# Substitutions in a minibinder against an ANTAR domain-containing protein

The target was an ANTAR domain-containing protein from Hyphomicrobiales.

Target sequence: MDYAHTDDGCFDDSALLVMGVAFDDACRSLRHLSRNYQTRELLALRIVGAAIRGERDPIRLCSQATSGLHVANGAELMSA

Starting binder: NNIIEELVKESKSFKELAEKLMKLKKKLLKKAKSKKVKKKIKKFIDLYFKFYLLYFNKYYPEGMPEELDEEDEELMEEMEELMEEIEEELN

Modelled complex:
Amino acid sequence: MDYAHTDDGCFDDSALLVMGVAFDDACRSLRHLSRNYQTRELLALRIVGAAIRGERDPIRLCSQATSGLHVANGAELMSA
Amino acid sequence: NNIIEELVKESKSFKELAEKLMKLKKKLLKKAKSKKVKKKIKKFIDLYFKFYLLYFNKYYPEGMPEELDEEDEELMEEMEELMEEIEEELN
């Protein structure tokens, strides 16, 4: 099991970039839901957490961040 | 620092902010004369990005975020202290 973290607890350049890309993409993917502060905070926490665990693929970061949220109001309401 | 505030003001996305922070990091590391200052620069960039990503209000145009809790205020103070230390050591 590889715990891919920066060597001194700081994000390297690739992590900073992919987190920025992932957050932008997640907000775009969620459209109007991304206007909600609580939604954006959740996205940020998920992205930072995944990056700490070593995720460096912006597509995977975005997917993990938006998991269950894409049409969260609609999809969760429909599935409930 | 005006340079850091200018970077935030000019960014239109988190990707753009990340790119500008990477450029600032490289610039500051070139000016750094010690391993200790280099570590402070890396920590500052990391903290600033995390703070900006998590808590900065301009990413929430429809509503204000809740007030920062004590832990987040401490993070902001740590970033400000690091910025001051870096500026002193590079000047």
């Amino acid at each position: 099991m590889d715990y891919a973290h920066t060597d001194d607890g700081c994000f390297d350049d690739s992590a900073l970039l992919v987190m920025g890309v992932a957050f932008d993409d997640a907000c775009r993917s969620l459209r109007h839901l991304s206007r909600n502060y609580q939604t954006r905070e959740l996205l940020a926490l998920r992205i930072v957490g995944a990056a700490i665990r070593g995720e460096r693929d912006p597509i995977r970061l975005c997917s993990q961040a938006t998991s269950g949220l894409h049409v969260a109001n609609g999809a969760e309401l429909m599935s409930a | 620092n005006n340079i850091i505030e200018e970077l935030v003001k000019e960014s239109k996305s988190f990707k753009e902010l990340a790119e500008k922070l990477m450029k600032l990091k490289k610039k500051l590391l070139k000016k750094a004369k010690s391993k200790k200052v280099k570590k402070k620069i890396k920590k500052f960039i990391d903290l600033y990005f995390k703070f900006y990503l998590l808590y900065f209000n301009k990413y929430y145009p429809e509503g204000m975020p809740e007030e920062l809790d004590e832990e987040d205020e401490e993070l902001m103070e740590e970033m400000e202290e690091l910025m001051e230390e870096i500026e002193e050591e590079l000047n």

All structures and outcomes here came from computational prediction, not from laboratory measurement.

## Round 1: Ala18 to Ser

With Ala18 to Ser engineered into the binder, the target was predicted to find it a looser partner. Ala18, in the binder's second helix, had rested against target Leu16. The variant could not be placed reliably, but a hydroxyl plausibly suited that greasy neighbor less than a methyl did. The starting design remained the baseline.

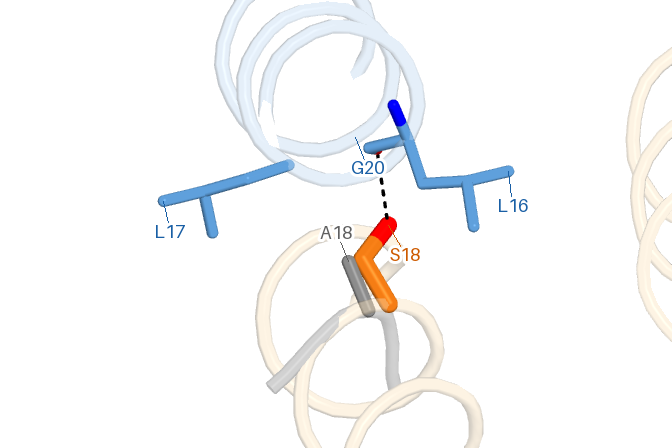
Ala18 to Ser near target Leu16, Leu17 and Gly20, with the old side chain gray, the new one orange and target residues blue. The close-ups each come from a single predicted structure, whose polar contacts are dashed; a bond that most other predictions lack is treated as absent in the text.

## Round 2: Glu66 to Ala

The binder was changed by Glu66 to Ala, and predicted binding was impaired. This loop glutamate had made no consistent contact with the target, and the variant's placement was uncertain, so contacts offered no explanation. Glu66 stayed.

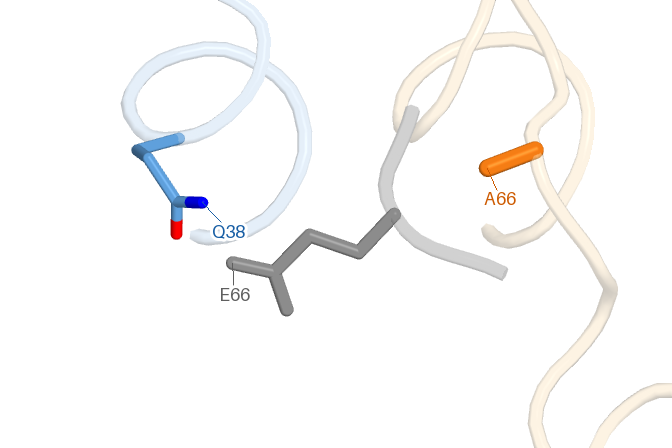
Glu66 to Ala, overlaid on the earlier pose, near target Gln38.

## Round 3: Asp46 to Thr

The Asp46 to Thr variant was predicted to engage the target more strongly than the baseline did. Both residues, in the binder's third helix, lay against target Cys10 and Phe11 and hydrogen-bonded to the Phe11 backbone. Threonine may have helped by keeping that bond while removing a negative charge beside an aspartate-rich loop. It entered the baseline.

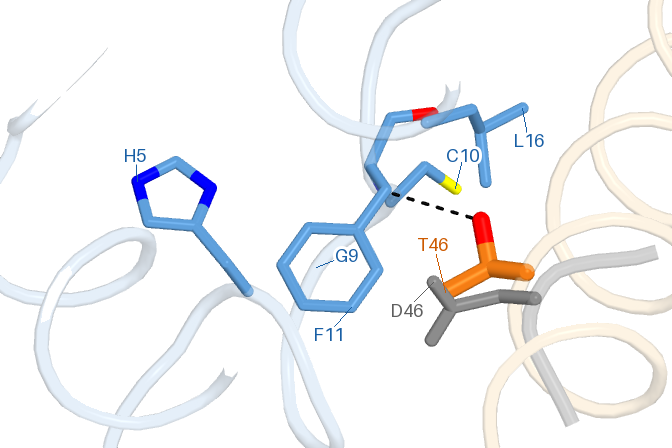
Asp46 to Thr beside target Cys10 and Phe11.

## Round 4: Ala18 to Ser

Introduced into the new baseline, Ala18 to Ser was a large setback for predicted binding. Alanine had again touched target Leu16, and serine again left the complex poorly defined. Seen on both backgrounds, the loss suggested a preference for a nonpolar side chain. Ala18 was retained.

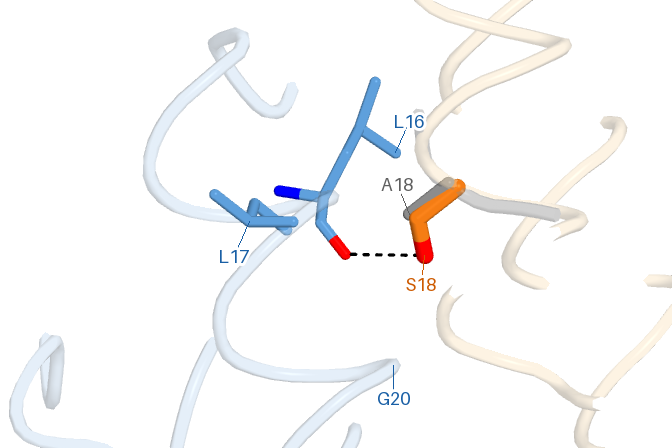
Ala18 to Ser beside target Leu16, Leu17 and Gly20.

## Round 5: Lys15 to Trp

Given Lys15 to Trp, the binder was predicted to be a much looser partner. Lys15, in the second helix, had lain across target Leu17 and Val21, its backbone hydrogen-bonding to target Asp24. No dependable arrangement emerged with tryptophan, whose rigid rings may have fitted poorly where a flexible chain had served. Lysine stayed.

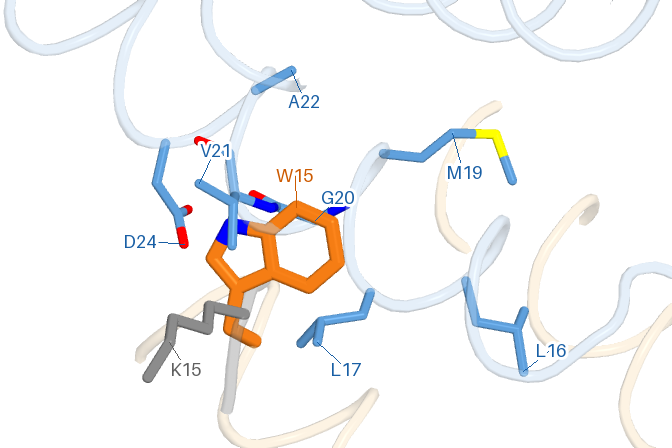
Lys15 to Trp, overlaid on the earlier pose, near target Leu17, Val21 and Asp24.

## Round 6: Lys42 to Phe

What followed from Lys42 to Phe was impaired binding in the prediction. Lys42, in the third helix, had touched target Cys10, whereas the variant's position was uncertain. Losing a positive charge near the target's acidic loop was one possible cause. The substitution was dropped.

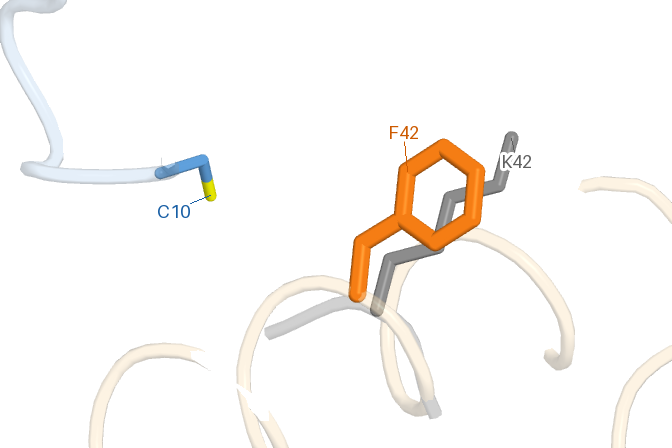
Lys42 to Phe beside target Cys10.

## Round 7: Met22 to Ile

The Met22 to Ile variant engaged the target more strongly than the baseline, according to the prediction. In the baseline, this second-helix methionine had touched only target Asp13, while isoleucine also reached Leu16 and Leu17. Its compact, branched shape probably fitted the leucine patch better. Ile22 was carried forward.

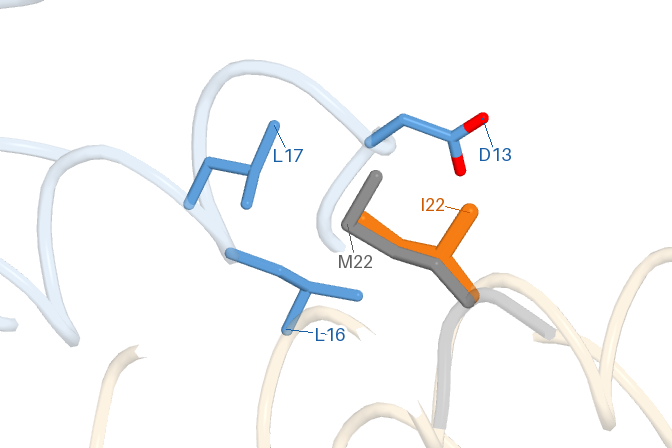
Met22 to Ile against target Asp13, Leu16 and Leu17.

## Round 8: Ile22 to Phe

Ile22 to Phe was a major setback for modelled binding. Isoleucine's fit against target Asp13, Leu16 and Leu17 gave way to an unresolved complex. Since methionine, isoleucine and phenylalanine are all hydrophobic, shape seemed to be what distinguished them here. Ile22 stayed.

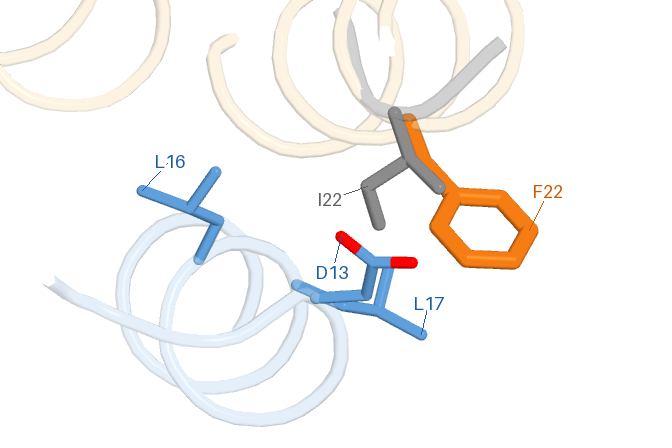
Ile22 to Phe near target Asp13, Leu16 and Leu17.

## Round 9: Lys25 to Tyr

With Lys25 to Tyr in place, the target was expected to find the binder a far looser partner. Lys25, in the second helix, had formed a salt bridge with target Asp13. The variant had no trustworthy placement, probably in part because neutral tyrosine could not supply that charge pairing. The baseline was unchanged.

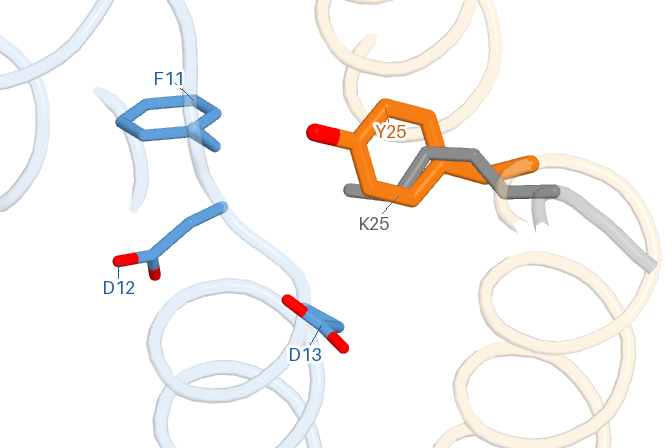
Lys25 to Tyr near target Phe11, Asp12 and Asp13.

## Round 10: Asn57 to Glu

The binder was changed by Asn57 to Glu, with essentially no net effect on predicted binding. The loop asparagine had touched target Phe23 and Arg40, its backbone hydrogen-bonding to Arg40. Glutamate still touched Arg40 and formed a salt bridge with it, but lost the backbone bond and the Phe23 contact. Elsewhere, binder Lys50 reached target Val48. Gains and losses apparently cancelled, and Asn57 stayed.

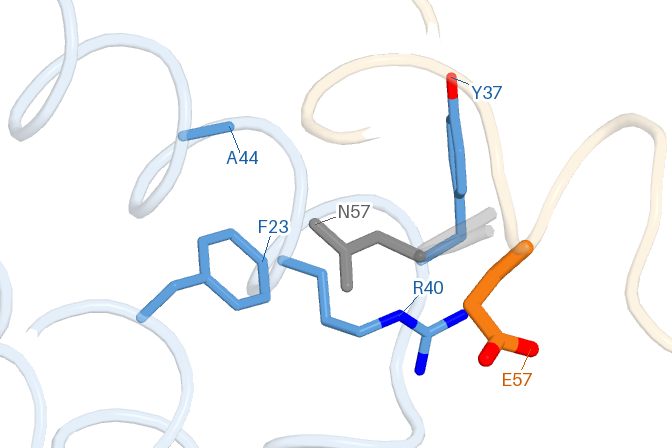
Asn57 to Glu near target Phe23 and Arg40.

## Round 11: Asn1 to Ser, Leu54 to Lys and Asp69 to Ser

The variant combining Asn1 to Ser, Leu54 to Lys and Asp69 to Ser was predicted to engage the target more strongly than the baseline did. Binder loop positions 1 and 69 had no persistent target contact before or after. In the third helix, Leu54 had rested on target Ala44, whereas lysine just grazed target Glu41. A more positive binder may have suited the target's acidic residues, but no single substitution could be credited. All three were kept.

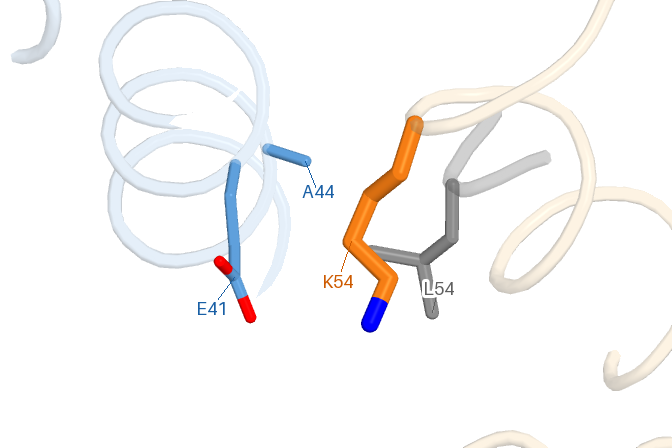
Leu54 to Lys near target Glu41 and Ala44.

## Round 12: Phe14 to Met

Introduced into this binder, Phe14 to Met improved predicted binding. Methionine preserved this second-helix position's contacts with target Gly20 and Phe23 and its backbone hydrogen bond to Asp24. Elsewhere, binder Tyr55 gained contact and a hydrogen bond with target Tyr37, and binder Tyr59 bonded to target Asp24. The more flexible side chain may have let the surfaces settle together. Met14 joined the baseline.

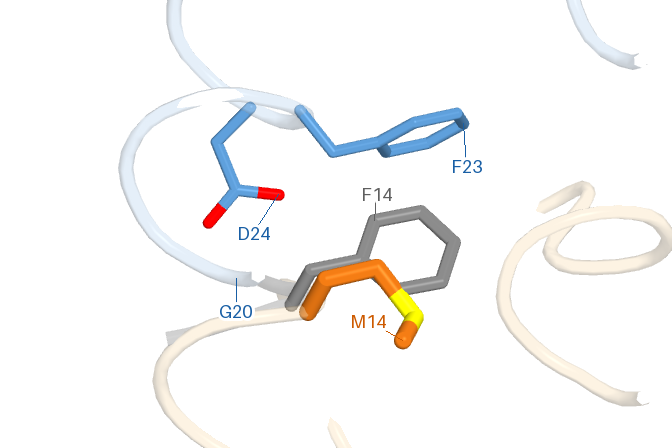
Phe14 to Met against target Gly20, Phe23 and Asp24.

## Round 13: Ile22 to Phe, Lys54 to Tyr and Pro65 to Ala

With Ile22 to Phe, Lys54 to Tyr and Pro65 to Ala together, the binder was predicted to be a much looser partner. Phe22 kept target Asp13 but lost Leu16 and Leu17. Tyr54 kept target Ala44 and exchanged Glu41 for Leu45, while Ala65 lost the loop proline's contact with target Tyr37.

The binder also shifted. Its Lys42 left target Cys10 and its Tyr55 left Tyr37, although its Glu19 reached target Leu17 and its Asn57 met Phe23 and Arg40. Phe22 had been unfavorable alone, so it was a likely contributor, but the others' shares were unknown. None was kept.

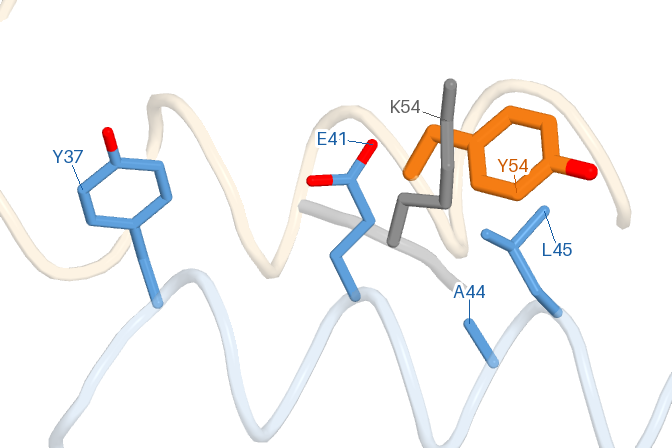
Lys54 to Tyr near target Glu41, Ala44 and Leu45.

## Round 14: Lys25 to Val, Lys26 to Glu and Leu53 to Phe

The binder was changed by Lys25 to Val, Lys26 to Glu and Leu53 to Phe, and computed binding was severely impaired. Lys25 had paired with target Asp13, Lys26 had brushed it, and third-helix Leu53 had nestled against target Phe23 and Ala44. The variant could not be positioned with confidence. A lost salt bridge, charge repulsion and crowding were all plausible but inseparable causes. The set was discarded.

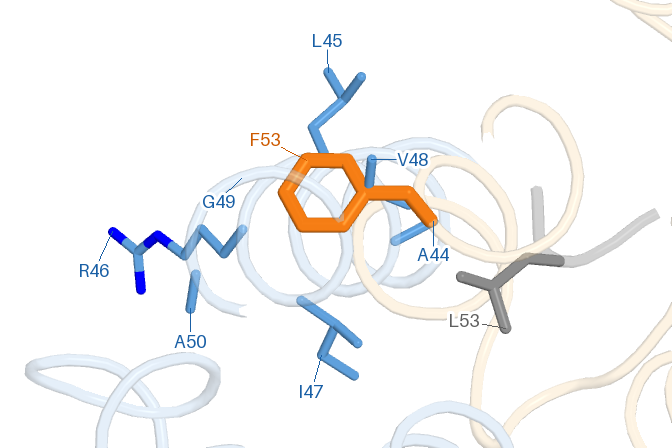
Leu53 to Phe, overlaid on the earlier pose, near target Ala44, Ile47 and Val48.

## Round 15: Lys25 to Arg

The Lys25 to Arg variant was predicted to engage the target about as strongly as the baseline did. Arginine maintained the salt bridge to target Asp13 and added a hydrogen bond to the target's Phe11 backbone. Set beside the tyrosine result, this suggested that positive charge mattered more than the extra bond. Lys25 stayed.

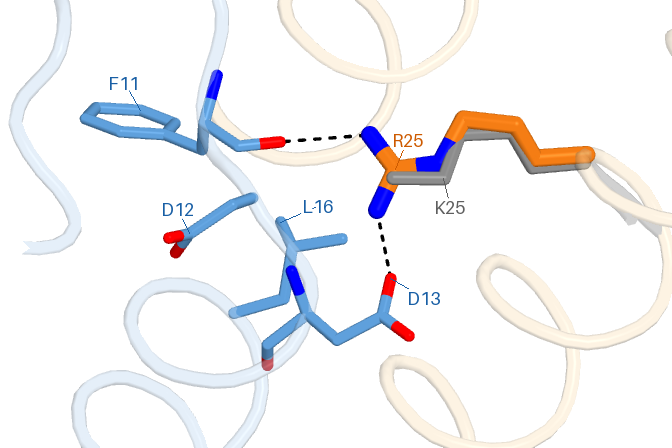
Lys25 to Arg near target Phe11 and Asp13.

## Round 16: Tyr55 to Ile

Tyr55 to Ile was a roughly neutral change for predicted binding. The third-helix tyrosine had leaned on target Tyr37 and hydrogen-bonded to it, while isoleucine only skimmed it. That pairing therefore seemed dispensable, and unlikely to explain the gain from Met14 by itself. The baseline kept Tyr55.

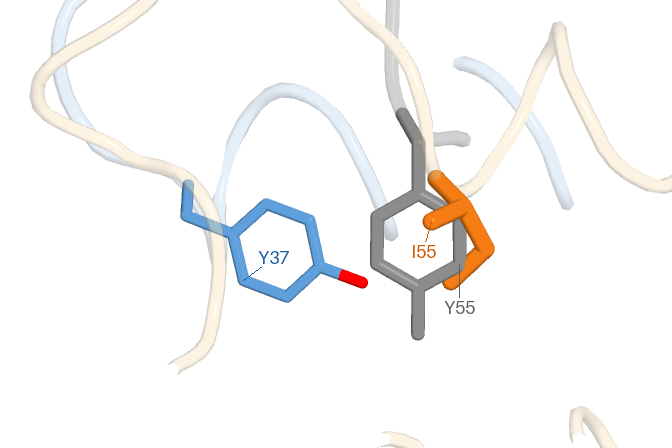
Tyr55 to Ile beside target Tyr37.

## Round 17: Lys50 to Ala

With Lys50 to Ala engineered in, the target was expected to find the binder a practically unchanged partner. Lys50 had extended from the third helix to target Phe11 and Val48, and alanine held neither contact. Those contacts apparently contributed little. The substitution was not adopted.

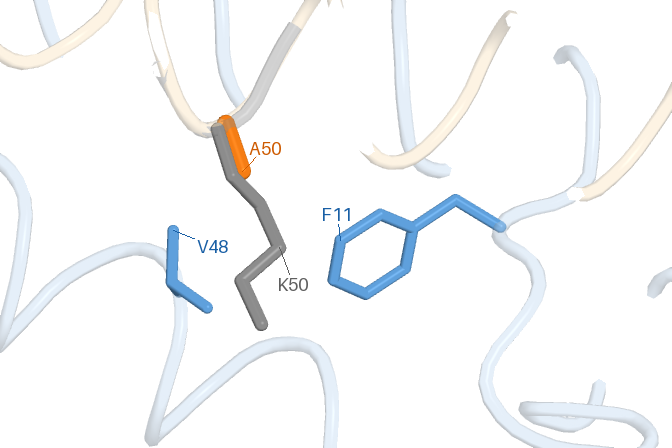
Lys50 to Ala near target Phe11 and Val48.

## Round 18: Tyr48 to Gln

What followed from Tyr48 to Gln was enhanced binding in the prediction. Neither side chain at this third-helix position made lasting contact with the target, but binder Lys54 gained a salt bridge to target Glu41. The effect was presumably indirect, and the contacts did not reveal how it arose. Gln48 was kept.

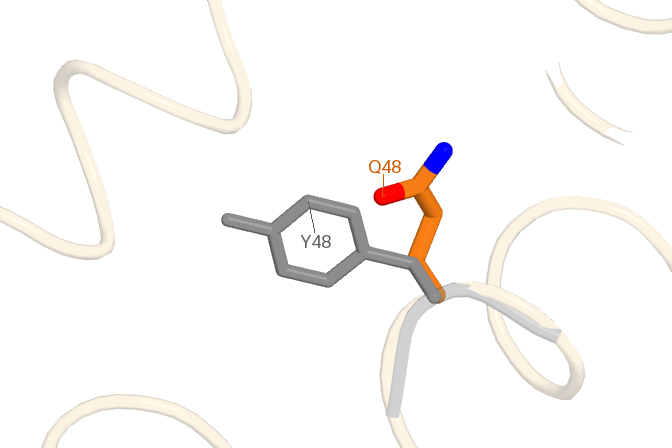
Tyr48 to Gln, with no target residue close enough to be drawn.

## The resulting binder

The best design carried Asn1 to Ser, Phe14 to Met, Met22 to Ile, Asp46 to Thr, Tyr48 to Gln, Leu54 to Lys and Asp69 to Ser. Its predicted binding was far better than the starting design's, and its interface was modelled with confidence.

Final binder: SNIIEELVKESKSMKELAEKLIKLKKKLLKKAKSKKVKKKIKKFITLQFKFYLKYFNKYYPEGMPEELSEEDEELMEEMEELMEEIEEELN

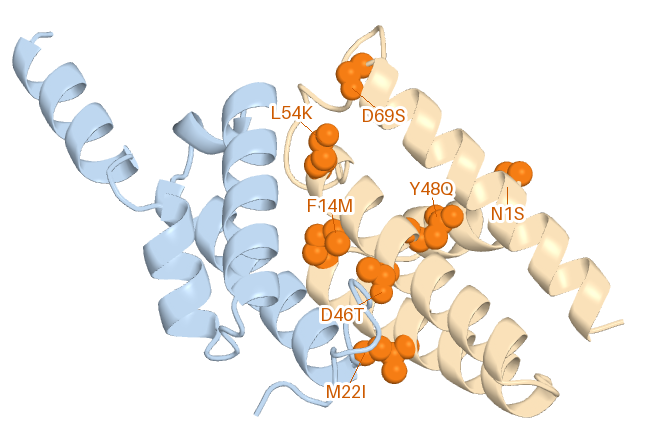
The whole final complex, with the target pale blue, the binder pale orange and side chains that differ from the start as orange spheres.

## What this target wanted from a binder

Along the target helix running from Asp13 to Asp24, the predictions favored closely fitting nonpolar side chains: methionine at binder position 14 against Gly20 and Phe23, and alanine at 18 and isoleucine at 22 against Leu16 and Leu17. Binder Phe49 and Leu53 extended this surface to target Met19 and Ala44, and the loop bearing binder Tyr59 and Tyr60 reached target Asp24, Cys27 and Ser34, though none of these was tested alone.

Around that core, the predictions favored lysine or arginine at binder position 25 facing target Asp13, and threonine over aspartate at 46 beside target Cys10 and Phe11. Binder Lys54 complemented target Glu41, although its own contribution was never isolated. Binder positions 50, 55 and 57 tolerated the alternatives tried, while glutamine at 48 and glutamate at 66 were preferred without steady target contact.

The changes to avoid, by these predictions, were serine at binder position 18 and large aromatic rings at 15, 22, 25 or 42.